Designing a minibinder for Aureimonas immunity protein 70

The target is immunity protein 70 of a polymorphic toxin system from Aureimonas.

Target sequence: MIDGRMSLDGTSVEDRIEGSVYRARDEFETLDAIVTNGIRSWQFQGDDLIEFVRRCIYAMVDAGAKPFDGDIGGVAPNFYPTDRWGTTREDIADSLIAEWQRQGGGELPFWSYAFAFVEDYYPDGWPEPRR

Starting binder sequence: MSLKEKLVEIGKYFDKNLDPDNEEDVKEFVKEVADVLKEFGVPDKEVEQYASVLYSLAKLKGPKIKLASILERVADHVSSQ

Predicted structure:
């Protein structure tokens, strides 16, 4: 249980989890930033780190954010929402956490698993994802 | 100047001056960032990884995209690695 845990600078874990939603809404949020914050600011590891990451994903998805992906080929669109990891908060979190754990469960490369709000980037609606 | 200060300065300049549809603007942006990362000792392989992502991010169109904010996040990521 991570409830009520305070960071080294005095920020509650609940505030950081809600902060994921604000960051996703402000521009975008990434799993690499969430994981690094959990490790370095709250010193989470093991099951506590996984719980922290899951709750951030849940908070973002519950607020309406989705995972976004980029077009490697350079053809527009180049930052778009995706159902690649599922559509429910449980499927998205389980899939992303599994991928993260297969990479070692530590800090991630820059831009690992972005989250944003579709309407902020596609106010007229999103076309179907490209592969 | 620190890495973060230099990158945020680049981001602020290109927030005002980069045309996302102009390939030369995008390449100039990426080159300026890459040069600063190399100056601060980031290995060439990692610089290429940041540059590839930044190339895609610089082409984003939207009222919420701030290159200064993105580059602040790059600086934070470099420092955490």
């Amino acid at each position: 249980m991570i409830d009520g845990r305070m960071s080294l600078d005095g920020t509650s874990v609940e505030d950081r989890i809600e902060g994921s939603v604000y960051r996703a809404r402000d521009e975008f949020e990434t799993l690499d930033a969430i994981v690094t914050n959990g490790i370095r600011s709250w010193q989470f590891q093991g099951d506590d780190l996984i719980e922290f990451v899951r709750r951030c994903i849940y908070a973002m998805v519950d607020a309406g954010a989705k995972p976004f992906d980029g077009d490697i080929g350079g053809v527009a669109p180049n930052f778009y929402p995706t159902d690649r990891w599922g559509t429910t908060r449980e499927d998205i979190a389980d899939s992303l956490i599994a991928e993260w754990q297969r990479q070692g469960g530590g800090e991630l490369p820059f831009w690992s698993y972005a989250f944003a709000f579709v309407e902020d980037y596609y106010p007229d609606g999103w076309p179907e994802p490209r592969r | 100047m620190s890495l973060k200060e230099k990158l945020v300065e680049i981001g602020k300049y290109f927030d005002k001056n980069l045309d996302p549809d102009n390939e030369e603007d995008v390449k100039e942006f990426v080159k300026e960032v890459a040069d600063v990362l190399k100056e601060f000792g980031v290995p060439d392989k990692e610089v290429e990884q940041y540059a590839s992502v930044l190339y895609s991010l610089a082409k984003l169109k939207g009222p919420k995209i701030k290159l200064a904010s993105i580059l602040e996040r790059v600086a934070d990521h470099v420092s955490s690695q």

None of these binders has been made or tested, so all structures and binding effects are predictions.

1. In the starting binder, K64 touches target R25 and D120, H77 meets target D32 and L108 through F110, and S80 contacts target R40. Would a colleague be right to expect poorer binding from K64P, H77K and S80A? Yes, predicted binding weakens. K77 forms a salt bridge with target D32 but gives up P109 and F110, while A80 stays against R40. P64 has no lasting contact, and the binder shifts, losing hydrogen bonds to target E27. The new charge pair probably cannot repay those losses.

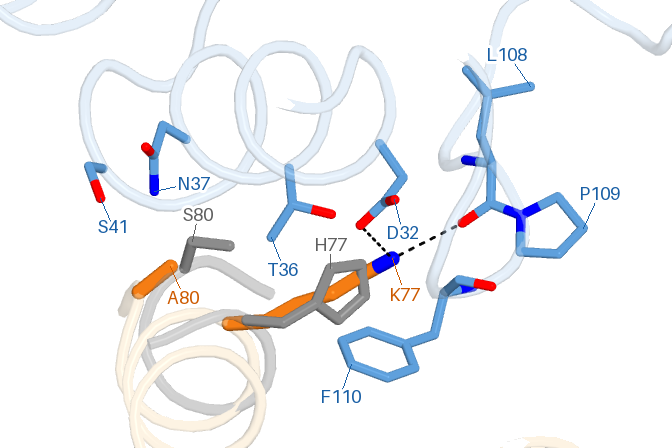
H77K and S80A near target D32, P109 and F110, with the old binder laid onto the new pose (old side chains gray, new ones orange, target residues blue). In every panel, a dashed line is a polar contact in that particular model; a bond that most other predictions lack is treated as absent in the text.

2. Binder Y50 rests on target F110, L60 on target N78 and F79, and R73 engages target E27 and F28. What do Y50T, L60I and R73H do to complex formation? It is predicted to be strongly disfavored. No reliable bound structure emerges, so the new contacts are unknown, but threonine and histidine may be too short to replace tyrosine and arginine.

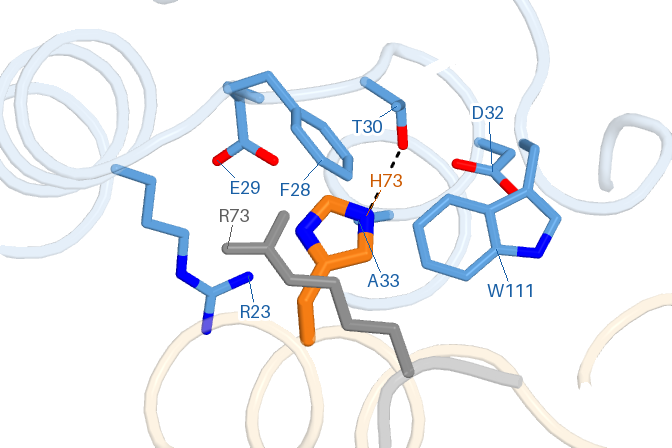
R73H with target R23, F28, T30 and W111.

3. Binder L57 lies against target W111, while the backbones of K66 and S80 hydrogen-bond to target E27 and R40, respectively. Do L57G, K66E and S80A help or harm? They harm predicted binding badly and leave the binder's placement uncertain. Glycine removes a hydrophobic side chain and may loosen helix 3, and E66 could repel the target's E27.

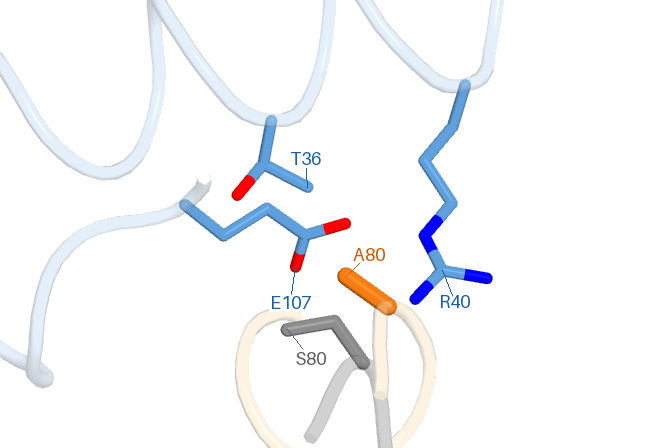
S80A with target T36, R40 and E107.

4. Binder K64 contacts target R25 and D120, K66 bonds through its backbone to target E27, and R73 forms a salt bridge with that same glutamate. Do K64Y, K66Y and R73E favor or disfavor binding? They strongly disfavor it in the prediction, which settles on no dependable complex. Removing these positive charges and adding a negative one probably suits this acidic patch poorly.

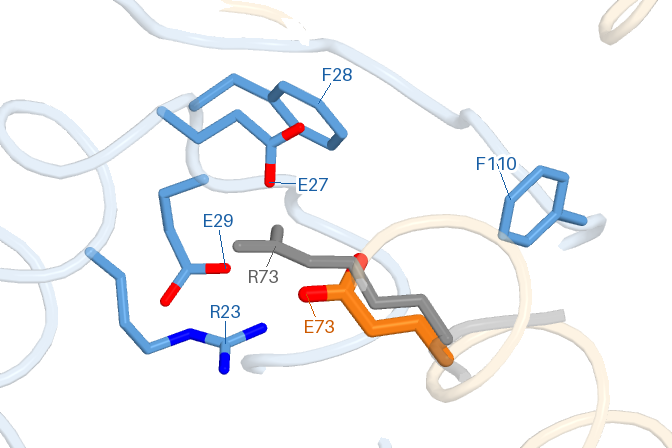
R73E near target R23, E27 and F28, with the variant laid onto the earlier design's pose.

5. Binder Q49 has no regular partner, and K66 reaches target E27 through its backbone. How do Q49Y and K66Y look for binding? Promising: predicted binding improves, and this variant becomes the current lead. Y49 lies against target P109 and F110 and hydrogen-bonds to the F110 backbone. Y66 keeps the bond to E27, and binder K64 and R73 gain contacts. The new aromatic packing at 49 is the likeliest explanation, though neither substitution is tried alone.

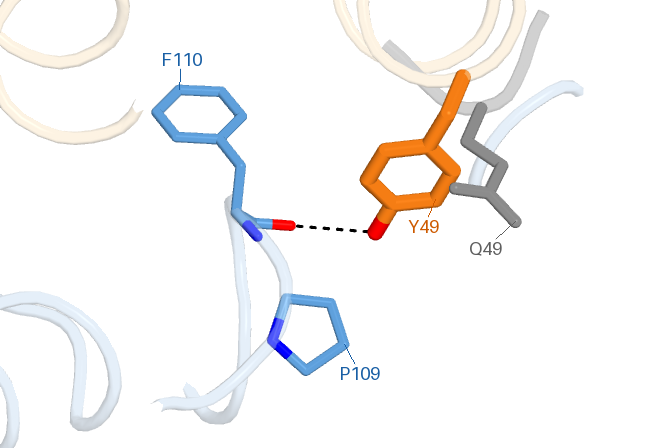
Q49Y with target P109 and F110.

6. Binder S69 hydrogen-bonds to target E27, and R73 contacts target E27, F28 and F110. Is it true that S69Y with R73A binds more poorly than the current lead? Yes, predicted binding is far poorer, with no trustworthy bound arrangement. Alanine lacks arginine's reach and charge, and tyrosine may be too bulky beside E27.

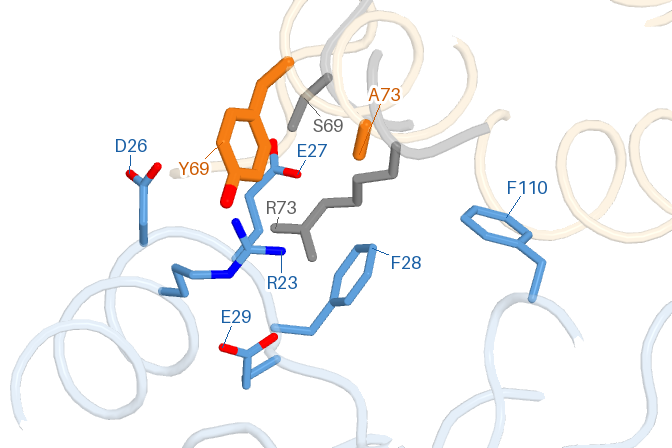
R73A and S69Y with target R23, E27, F28 and F110.

7. Binder S52 grazes target G73, L54 has no consistent contact, and H77 rests on target P109 and F110 while bonding to the backbone of L108 and F110. How do S52A, L54M and H77Y affect complex formation? It is predicted to be disfavored. Y77 preserves the histidine's contacts, and A52 and M54 only brush the target. The cost may lie elsewhere: binder K64 loses its bonds to target D26 and D120, and R73 leaves target F110.

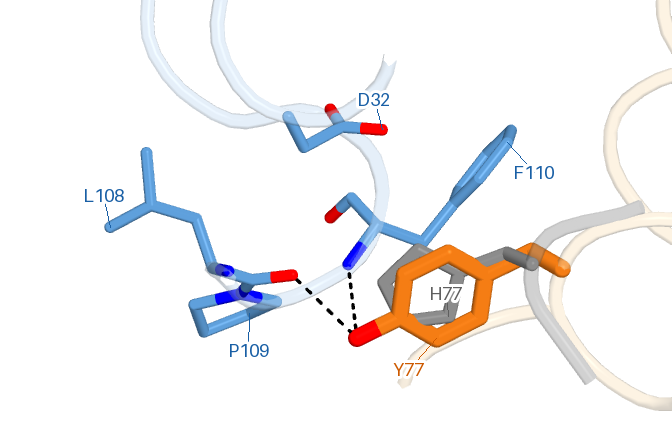
H77Y with target D32, L108, P109 and F110.

8. Binder V53 nestles among target I72, F110 and W111, with S52 near target G73 and H77 on target P109 and F110. Put plainly, do S52A, V53I and H77Y help or harm? They harm predicted binding. A52 now meets I72, I53 loses it, and Y77 hydrogen-bonds to target D32. The binder shifts, gaining packing through L57 and L60 but breaking R73's bonds to target E27 and F28. Those polar losses may outweigh the gains.

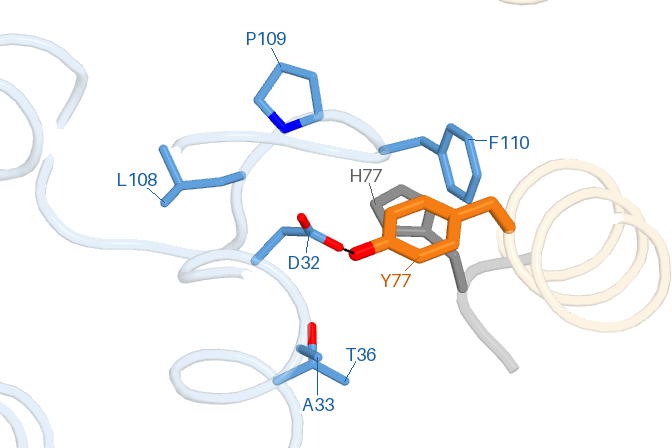
H77Y with target D32, T36, P109 and F110.

9. Binder S56 hydrogen-bonds to the backbone of target G73, while V74 and H77 both touch target F110. Is binding favored or disfavored by S56G, V74L and H77Y? It is predicted to be favored, and all three join the current lead. G56 only skims target F79, while L74 and Y77 keep their predecessors' contacts. Binder L57, L60 and R73 gain target F79, F28 and W111, respectively, though K64 and R73 shed some contacts. Since H77Y also appears in two weaker variants, the difference probably lies in its companions, which may let the helices settle more snugly.

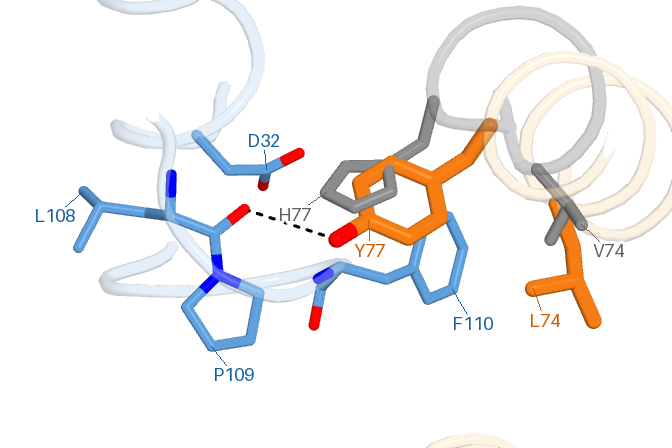
H77Y and V74L with target D32, L108, P109 and F110.

10. Binder Y49 covers target I72, P109 and F110, L60 touches target F28 and F79, and K64 contacts target R25, D120 and Y121. What is the outlook for Y49Q, L60F and K64E? Poor: predicted binding deteriorates sharply. The binder moves, Q49 finds no stable partner, F60 merely grazes target N78, and E64 retains only Y121. Lost packing and a negative charge near D120 are both plausible causes.

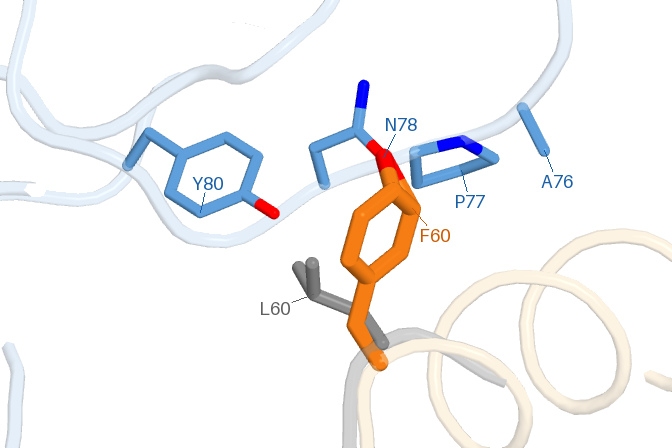
L60F near target A76, P77, N78 and Y80, with the old binder laid onto the new pose.

11. Binder V53 and L74 both press against target F110, and L60 against target F28 and F79. Is it fair to suspect that V53F, L60M and L74Y weaken binding? Yes, predicted binding is much weaker, and the complex cannot be modelled with confidence. The added rings may overcrowd a surface that smaller side chains already fill.

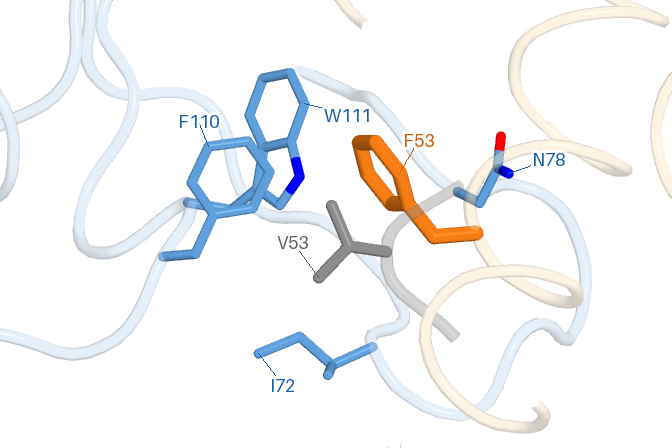
V53F with target I72, N78, F110 and W111.

12. Binder E48 makes no persistent contact, I65 sits against target F28 and Y121, and S69 hydrogen-bonds to target E27. What happens to complex formation with E48K, I65L and S69N? It is predicted to be favored, making this the current lead. K48 stays free of the target, L65 keeps the same partners, and N69 both bonds to and rests against E27. Binder Y55 also gains target P77. A closer fit may contribute, as may a more positive charge facing an acidic target.

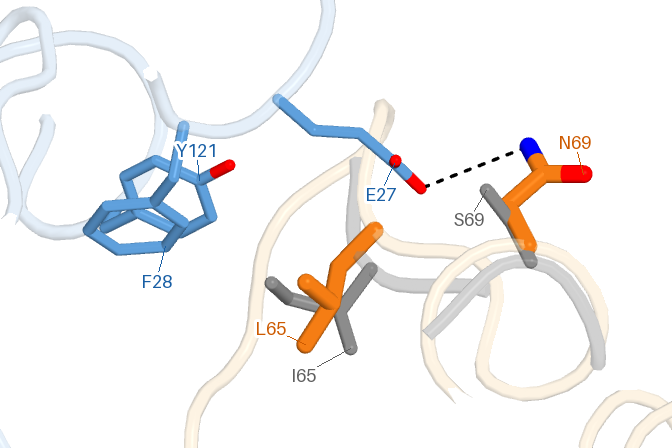
I65L and S69N with target E27, F28 and Y121.

13. Binder Y50 touches target F110, L57 sits among target F28, F79 and W111, and R73 contacts W111 and the F28 backbone. Are Y50V, L57W and R73Y a help or a harm? They do great harm to predicted binding, leaving no credible placement to inspect. Tryptophan may not fit the leucine's space, while the other substitutions could sacrifice existing contacts.

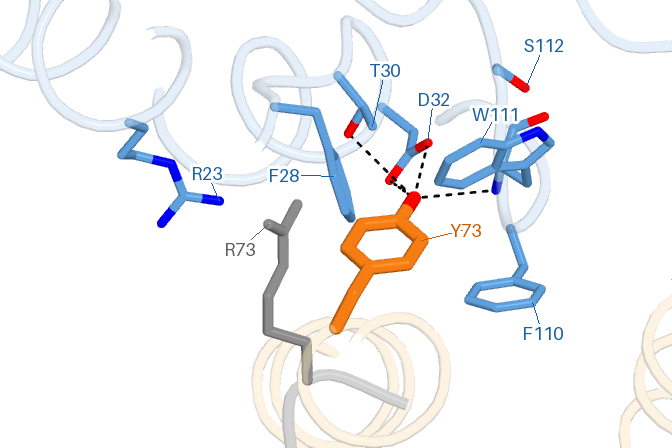
R73Y with target R23, F28, F110 and W111.

14. Binder L60 now touches target F28, F79, Y121 and Y122, while K64 and R73 bond to the backbones of target R25 and F28, respectively. Do L60M, K64E and R73A work for or against binding? Strongly against, according to the prediction, and the bound geometry is unresolved. As in variant 4, losing positive charge at both 64 and 73 is a plausible cause, though methionine may contribute.

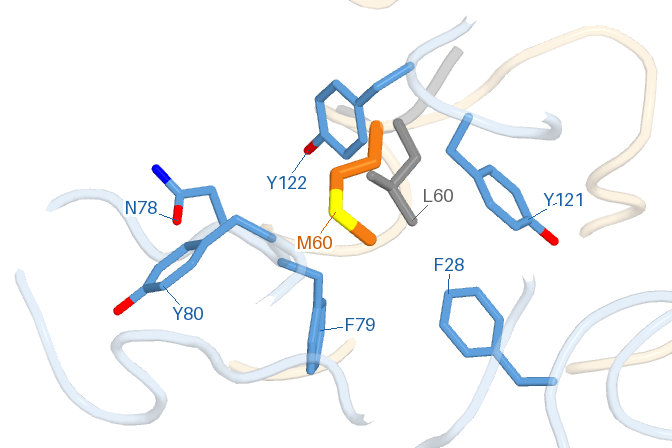
L60M near target F28, F79, Y121 and Y122, with the variant laid onto the earlier design's pose.

15. Binder S52 now hydrogen-bonds to the backbone of target G73, I70 touches target W111, and Y77 covers target P109 and F110. How do S52T, I70P and Y77M look? Poor, with a large fall in predicted binding. In a shifted complex, T52 loses the hydrogen bond, P70 meets target F28, and M77 contacts target D32, R40 and F110. Proline may distort helix 4, and binder Y49 and V53 also lose target I72.

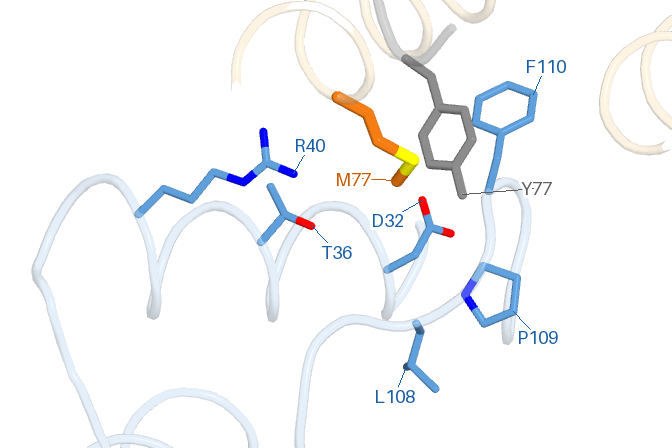
Y77M with target D32, R40, P109 and F110.

16. Binder S52 bonds to target G73, and G62 lightly touches target D120 and Y121. Would a colleague be right that S52A with G62T binds less well than the current lead? Yes, predicted binding declines. T62 settles against Y121, but A52 loses contact, and the binder shifts off target I72 and P77. The missing hydroxyl may matter, although threonine retains one in variant 15 and still loses the bond, suggesting that geometry counts too.

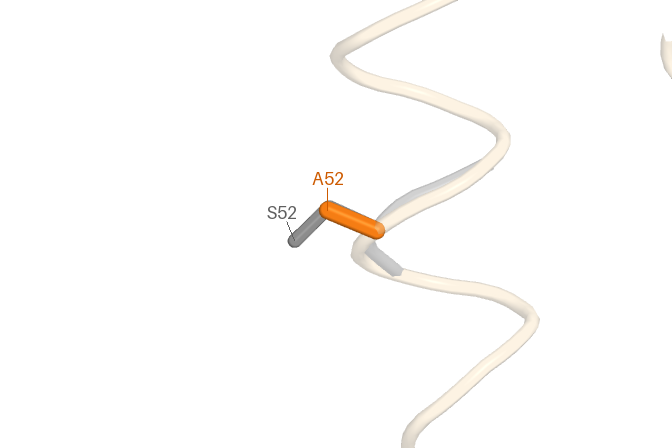
S52A, with the old binder laid onto the new pose and no target residue close enough to draw.

17. Binder V53, L57 and L74 together cover target F28, I72, F79, F110 and W111. What should V53I, L57N and L74K do to complex formation? It is predicted to be heavily disfavored, with no well-defined binding mode. Burying a polar asparagine and a charged lysine against these hydrophobic residues is probably costly.

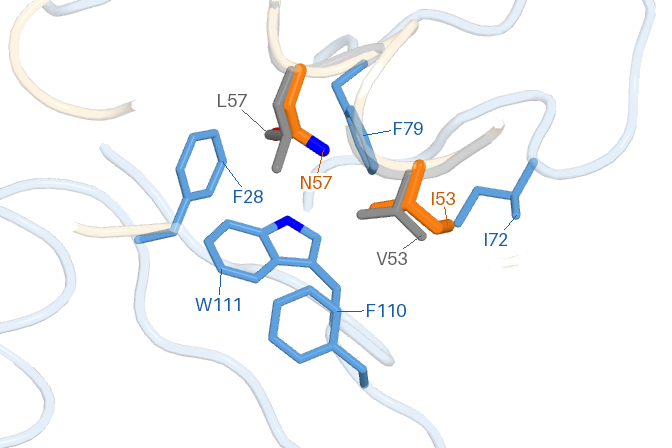
V53I and L57N near target F28, I72, F79, F110 and W111, with the variant laid onto the earlier design's pose.

The best design overall is variant 12, which carries E48K, Q49Y, S56G, I65L, K66Y, S69N, V74L and H77Y. It is predicted to bind far better than the starting design, and its interface is modelled with confidence.

Final binder sequence: MSLKEKLVEIGKYFDKNLDPDNEEDVKEFVKEVADVLKEFGVPDKEVKYYASVLYGLAKLKGPKLYLANILERLADYVSSQ

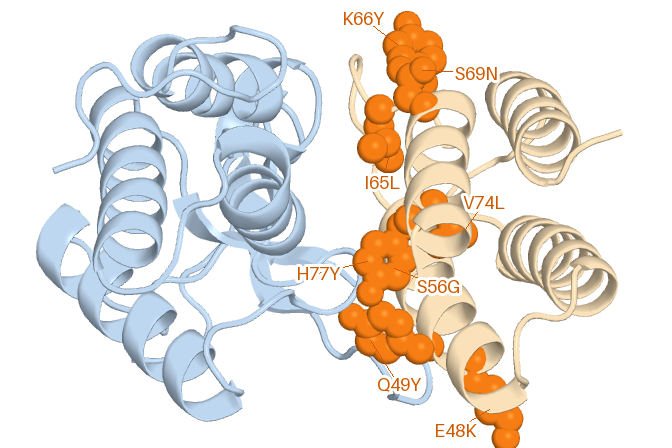
The whole final complex, with the target pale blue, the binder pale orange and side chains that differ from the start as orange spheres.

What does this target want from a binder? The predictions favor close hydrophobic coverage of target F28, F79, F110, W111 and Y121. Medium-sized aliphatic side chains at binder V53, L57, L60, L65, I70 and L74 supply the core. Binder tyrosines at 49, 50 and 77 gather around target F110, with Y49 and Y77 also hydrogen-bonding to its backbone, while Y55 covers target A76 and P77.

Around that core, the predictions favor hydrogen-bond donors: a small serine at binder 52 for target G73, asparagine at 69 for target E27, and long, positive side chains at 64 and 73 for the backbones of target R25 and F28. Every variant that replaces binder S52, L57, L60, K64 or R73 is predicted to bind worse.

The predictions argue against acidic residues at binder 64 or 73, large rings at 53, 57, 60 or 74, glycine or polar residues in the hydrophobic core, and proline within helix 4. Because every variant combines substitutions, these preferences are inferred from patterns, and none is established for a single position alone.